Side-chain substitutions in a minibinder against an Aquimarina DUF4348 protein

Our target is a DUF4348 domain-containing protein from Aquimarina: MKIKKITTIFLLVTILYSCVKLKKEDQSSLVENGIEKTWEIFLTIVQEKDKAAFKEVSSKTIRCYLCLENTLAEQKELDAKRESDPDWYNQLYDKDIYIPIDRFINEDFDLIFNPEFVSILKEKKTIFYKNDNEEVELYEVLVTTTEPSAEHEGGQHSFQFIKKKGEWKLREIGTIP

We start from this minibinder of 71 residues: MYFEIWRKLQLVDLAEEVLEASKDMSDEEAKELARKIAEEKLAEMGITDKEIIEEVVETLITILMAKRAQQ

Folding the sequences together gives this model.
């Protein structure tokens, strides 16, 4: 009799804990998250190709050199600019790599976040580096997308998030080196 | 700051130095030497972030073990 009572109470508490945990996680996804949860949500957004949600978790402008070389035509245009424009370096790194979010979504999103790359982002080693030298709260999410070897130190993709009004917003996509 | 750490360390070159210094060591002894050297270099640079230190150490060990396997 008493043992059954205790078992019933324990089972009820376990069930309630499970329900509370599920609701808490859903509400955390909709309100405010730390960087690791933000990254989990980000990976789901790009996996599902949810462009509306991607816009909501991004700054109005994304700094993205990779966005200018997604196609052979774009790579050829960059090479031609380097050969013909004496100010190409400043034009490129001070202006052209700053991509408005709607342009990113329309032109770059599918090329960058293709299924193979998203699989790599979900599989590979990920480091969350807080940059203490910035005036804003900034994290770099660093994914080892090229493994080190005997002759190569490897390489990472960097996804920089800034905290704006309690929310992490993607600001930059880059590579290191 | 993070990029500068990798540029200053030159991990492939550092792995070559460790490779030579560890030629008569076991793999475990070579890994411990690599860790010690990486930690000393990072300390000289003022780097105290634990996750950065472990990433550098792990990368150096990976390069070193790949070089040793080529011997």
């Amino acid at each position: 009799m008493k043992i059954k009572k205790i078992t019933t109470i324990f089972l009820l508490v376990t069930i309630l804990y499970s329900c509370v945990k599920l609701k808490k996680e859903d509400q955390s996804s909709l309100v405010e998250n730390g960087i690791e949860k933000t990254w989990e949500i980000f990976l789901t957004i790009v996996q599902e190709k949810d462009k509306a949600a991607f816009k909501e978790v991004s700054s109005k402008t994304i700094r993205c050199y990779l966005c200018l070389e997604n196609t052979l035509a774009e790579q050829k245009e960059l090479d031609a600019k380097r050969e013909s424009d004496p100010d190409w370096y400043n034009q490129l790194y001070d202006k052209d790599i700053y991509i408005p979010i709607d342009r990113f979504i329309n032109e770059d999103f599918d090329l960058i976040f293709n299924p193979e790359f998203v699989s790599i982002l979900k599989e590979k080693k990920t480091i969350f580096y807080k940059n203490d030298n910035e005036e804003v709260e900034l994290y770099e999410v660093l994914v080892t997308t090229t493994e080190p070897s005997a002759e190569h130190e490897g390489g990472q993709h960097s996804f920089q998030f800034i905290k704006k009004k309690g929310e992490w917003k993607l600001r930059e996509i880059g590579t290191i080196p | 700051m993070y990029f500068e750490i990798w540029r200053k360390l030159q991990l492939v070159d550092l792995a070559e130095e460790v490779l030579e210094a560890s030629k008569d060591m076991s793999d475990e002894e070579a890994k411990e030497l690599a860790r010690k050297i990486a930690e000393e270099k990072l300390a000289e640079m003022g780097i105290t972030d634990k996750e950065i230190i472990e990433e550098v150490v792990e990368t150096l060990i990976t390069i070193l073990m790949a070089k040793r396997a080529q011997q």

Nothing here is measured in an experiment; both the structures and the effects on binding are computed predictions.

We begin with E55H, and the predicted effect on binding is strongly favorable. In the binder's fourth helix, Glu55 forms a salt bridge with target Lys125 and rests against Ile127. Histidine keeps the Ile127 contact, hydrogen-bonds to Lys125, and also reaches target Gln156 with both packing and a hydrogen bond. Its ring can donate and accept hydrogen bonds, which may suit it to bridging these polar side chains. We carry His55 forward.

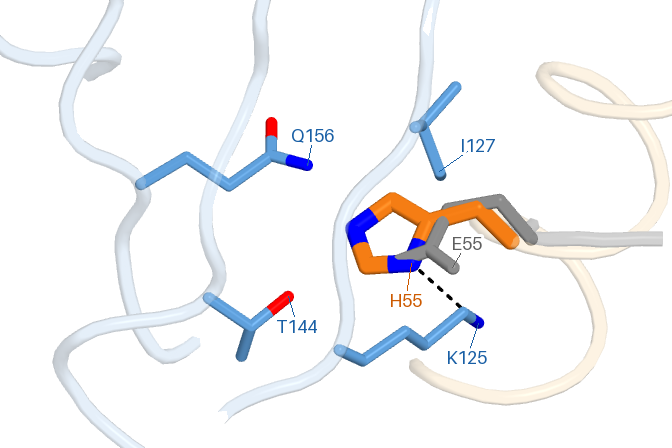
E55H beside target Lys125, Ile127 and Gln156, with the old side chain gray, the new one orange and target residues blue. These views use one predicted model apiece and draw its polar contacts as dashes; the discussion ignores those that don't recur across predictions.

In terms of predicted binding, W6V+V12H is a large step backward from the best design so far. Trp6, in the binder's first helix, lies against target Glu153, Ile176 and Pro177, while Val12, in the second, meets the target loop from Glu151 to Glu153. The mutant cannot be placed reliably on the target, so we have no new contacts to inspect and cannot say which substitution is responsible.

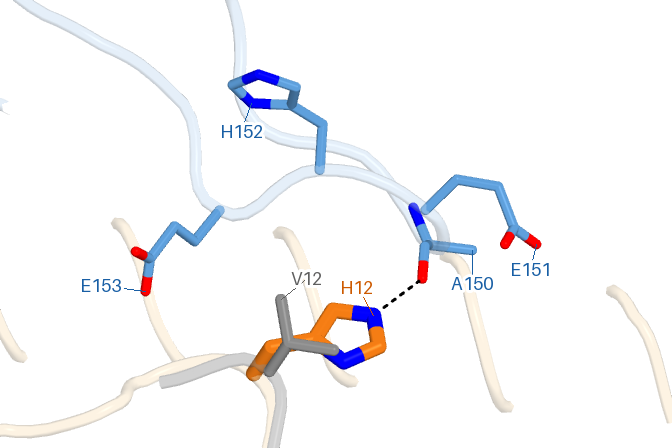
V12H near target Ala150, Glu151, His152 and Glu153.

With I63V, modeling suggests that the binder retains its affinity. Ile63, in the binder's fourth helix, touches target Ala150 and Glu153. The shorter valine holds only Ala150, but binder Leu11 now meets Glu153, perhaps compensating. With nothing gained, we keep isoleucine.

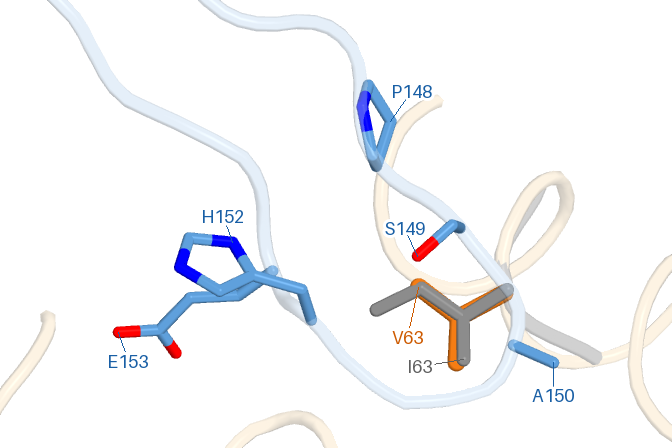
I63V alongside target Pro148, Ala150 and Glu153.

The K67E mutant's engagement with the target is expected to fade sharply. Lys67, in the binder's fourth helix, forms a salt bridge with target Glu151 and a hydrogen bond to the backbone of Ala150. Glutamate still leans on Ala150 but makes neither polar interaction, and its negative charge probably repels Glu151. Lysine stays.

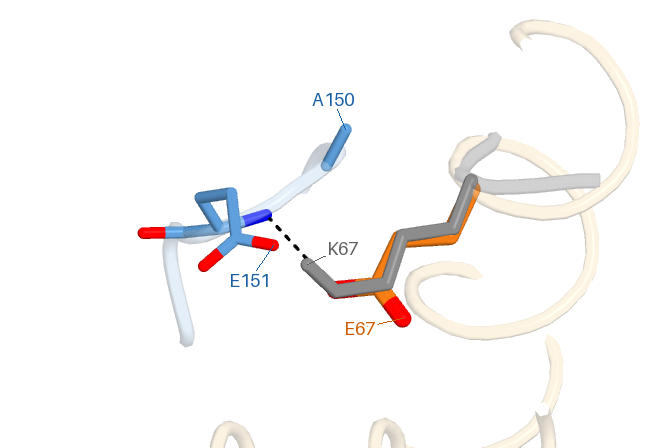
K67E with target Ala150 and Glu151.

We return to position 63 with I63A, and the computed call is strongly unfavorable. Alanine gives up the packing against target Ala150 and Glu153 and only grazes Ser149, while binder Val12 loses touch with target Glu151. Since valine is tolerated here, the position seems to need enough hydrophobic bulk to reach Ala150.

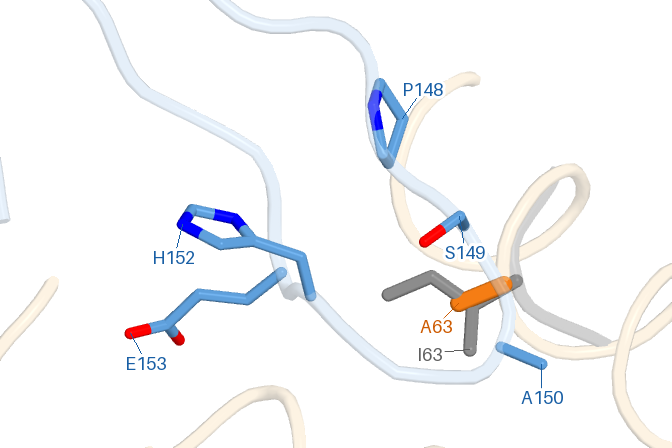
I63A beside target Ser149, Ala150 and Glu153.

T59Y is a major setback in predicted binding relative to the best design so far. Thr59, in the binder's fourth helix, sits against target Pro148. Tyrosine keeps that contact and adds packing and a hydrogen bond to target Thr144, yet binder Phe3 and Trp6 both come away from target Pro177. The large ring may make its local gains at the expense of the overall fit.

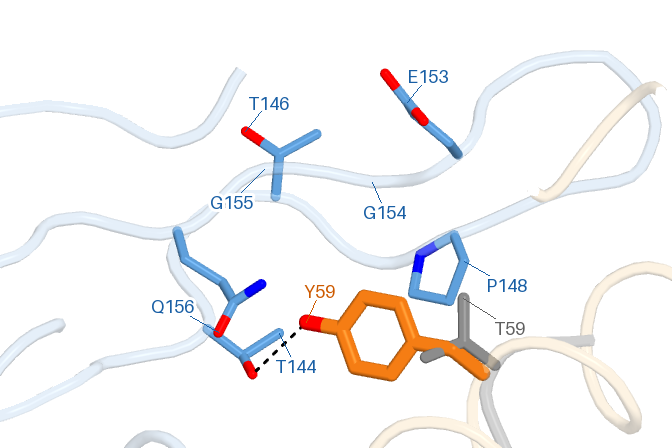
T59Y among target Thr144, Pro148, Glu153 and Gln156.

Upon I52F, modeling suggests that the binder loses much of its affinity. Ile52, in the binder's fourth helix, rests on target Tyr129, and phenylalanine touches Ile127 as well. But the binder's first helix rearranges its contacts, with Phe3 trading target Pro177 for Ile176 and Trp6 also leaving Pro177. Perhaps the aromatic ring is too bulky to let both helices settle as before.

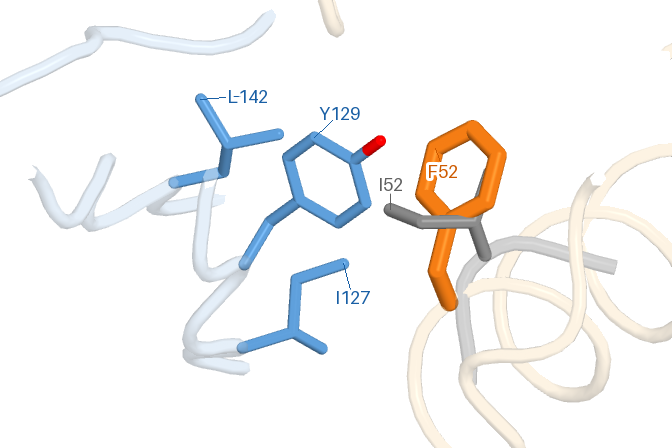
I52F next to target Ile127, Tyr129 and Leu142.

For the T59L mutant, predicted engagement falls steeply. Where threonine sits against target Pro148, leucine yields no trustworthy model of the complex, so contacts cannot explain the result. Taken with the tyrosine mutant, it suggests that binder position 59 has little room for a larger side chain.

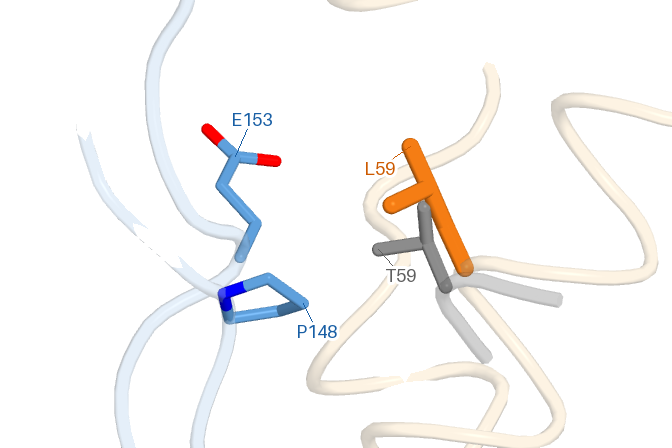
T59L with target Pro148 and Glu153.

Now we evaluate M1S+F3R, and the prediction for binding is favorable. The binder's first residue only skims the target, whether it is methionine or serine. In the first helix, Phe3 lies against target Pro177, whereas Arg3 lies against Ile176 and hydrogen-bonds to the backbone of Thr175. Elsewhere, the binder gains hydrogen bonds from the Tyr2 backbone to target Glu140 and from Trp6 to target Glu153. The helix may be better seated, though we cannot credit either substitution alone. Both join His55 in the best design so far.

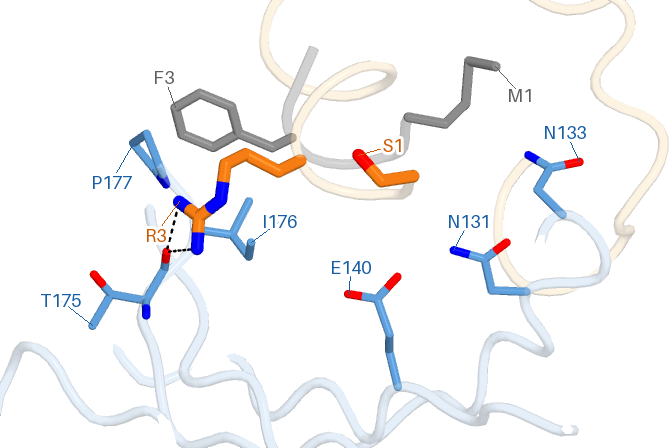
M1S+F3R near target Asn131, Glu140, Thr175, Ile176 and Pro177.

In modeled binding, R3Y+W6M is neither a gain nor a loss against that design. Tyr3 keeps the contact with target Ile176 but drops the backbone hydrogen bond. Met6 merely brushes target Glu153, giving up tryptophan's broad packing and its hydrogen bond. These thinner contacts do not explain why the prediction holds up. We keep Arg3 and Trp6.

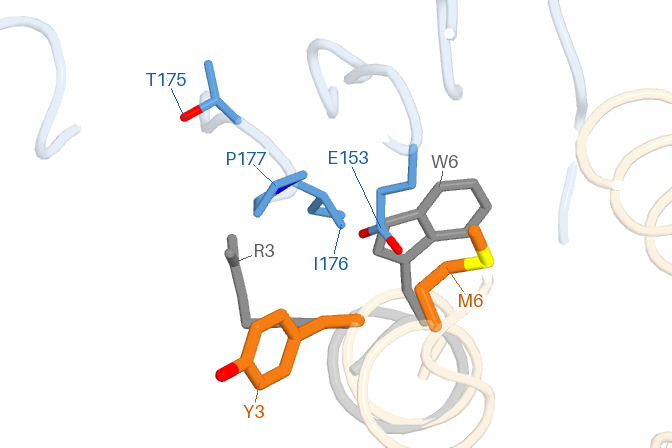
R3Y+W6M beside target Glu153, Thr175, Ile176 and Pro177.

With Y2A, modeling suggests that the binder gains affinity. Tyr2, in the binder's first helix, touches target Tyr129, Leu142, Gln156 and Ile176, and hydrogen-bonds to Gln156. Alanine retains Tyr129, Leu142 and the hydrogen bond from its own backbone to target Glu140. Meanwhile, binder Trp6 comes against Gln156, and Asp49, in a binder loop, hydrogen-bonds to the backbone of target Lys130. Removing the ring may let other residues fit better, so a side chain with many contacts can still be worth trimming. We carry Ala2 forward.

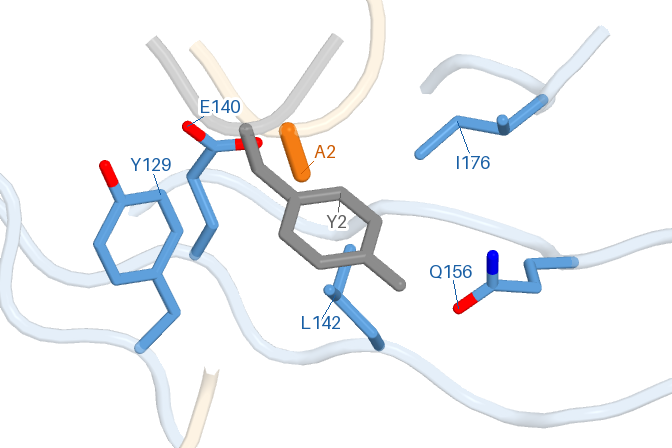
Y2A among target Tyr129, Glu140, Leu142, Gln156 and Ile176.

The I52K mutant's hold on the target is predicted to weaken greatly. Lysine still touches target Tyr129, but the binder shifts, taking its Ile5 off Tyr129 and its Trp6 off target Glu153 and Gln156. A long, charged side chain probably fits this hydrophobic spot poorly. Recalling phenylalanine, we can infer that shape matters here as well as hydrophobicity.

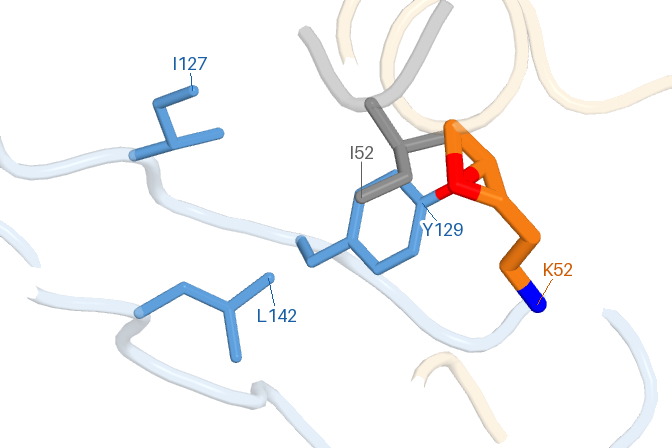
I52K next to target Ile127, Tyr129 and Leu142.

For H55T, the computed verdict on binding is unfavorable. Threonine preserves the packing against target Ile127 but loses histidine's hydrogen bonds to Lys125 and Gln156, presumably because it is too short to span them. Binder Asp49 also loses its bond to the target backbone. Histidine stays.

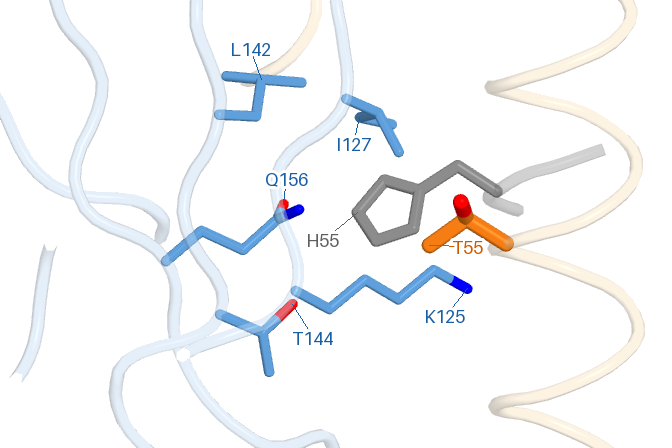
H55T with target Lys125, Ile127 and Gln156.

E51A leaves predicted binding level with the best design so far. Glu51, in the binder's fourth helix, makes only glancing contact with target Ile127 and Phe128, and alanine does the same. This side chain appears to contribute little, and we leave it as glutamate.

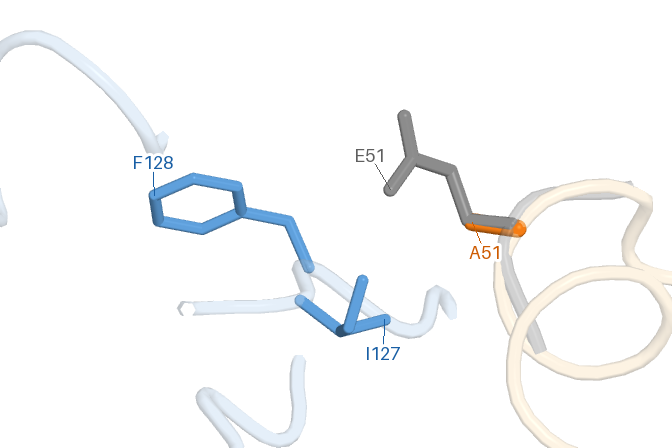
E51A near target Ile127 and Phe128.

Upon R3G, modeling suggests that affinity is about unchanged. In the current design, Arg3 hydrogen-bonds to the target backbone at Thr175 and Pro177 and rests on Ile176, whereas glycine scarcely reaches Ile176. Those arginine contacts therefore look dispensable, which cautions us against using them to explain the earlier gain from M1S+F3R. Arg3 remains in place.

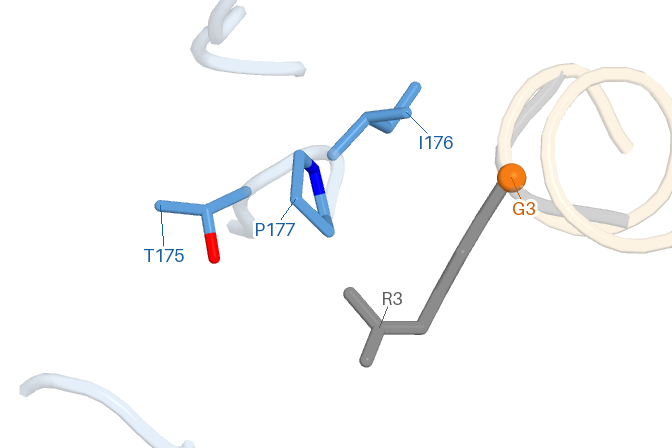
R3G beside target Thr175, Ile176 and Pro177.

The H55W mutant's engagement is expected to fall a long way. Tryptophan lies against target Ile127 and Gln156, as histidine does, but the hydrogen bonds to Lys125 and Gln156 are gone, as is the one from binder Asp49 to target Lys130. Glutamate, threonine and tryptophan all touch Ile127, yet only histidine bonds to both polar neighbors, which is the likeliest reason for its advantage.

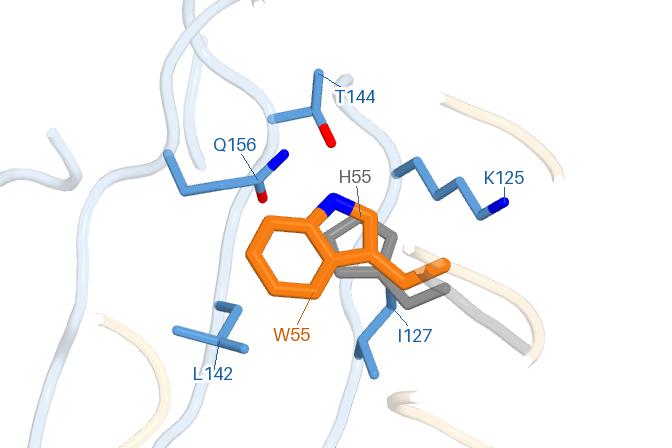
H55W among target Lys125, Ile127, Leu142 and Gln156.

The best design overall thus carries M1S+Y2A+F3R+E55H. It has a confidently modeled interface and is predicted to bind far better than our starting point. Here is its sequence: SAREIWRKLQLVDLAEEVLEASKDMSDEEAKELARKIAEEKLAEMGITDKEIIEHVVETLITILMAKRAQQ

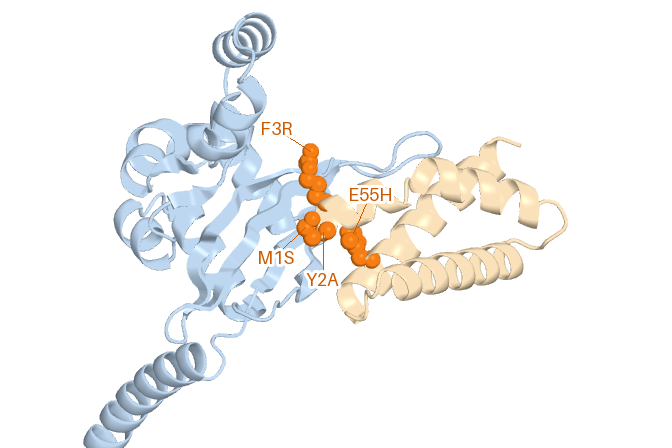
The whole final complex, with the target pale blue, the binder pale orange and the side chains that differ from the start as orange spheres.

So what does this target want from a binder? The predictions put much of the weight on the binder's fourth helix. They favor histidine at 55, linking target Lys125 and Gln156, and lysine at 67, pairing with target Glu151. Around these, they favor closely sized packing residues: isoleucine at 52 against target Tyr129, a small threonine at 59 against target Pro148, and isoleucine or valine at 63 against target Ala150.

In the binder's first helix, the predictions favor alanine over tyrosine at 2, next to target Tyr129 and Leu142. Binder Trp6 and Val12 supply further packing, though neither is tested alone, and methionine at 6 is tolerated alongside Tyr3. Positions 3 and 51 look permissive. What the predictions steer us away from is a negative charge at 67, phenylalanine or lysine at 52, extra bulk at 59, a side chain as short as alanine at 63, the W6V+V12H pair, and replacements at 55 that give up histidine's hydrogen bonds.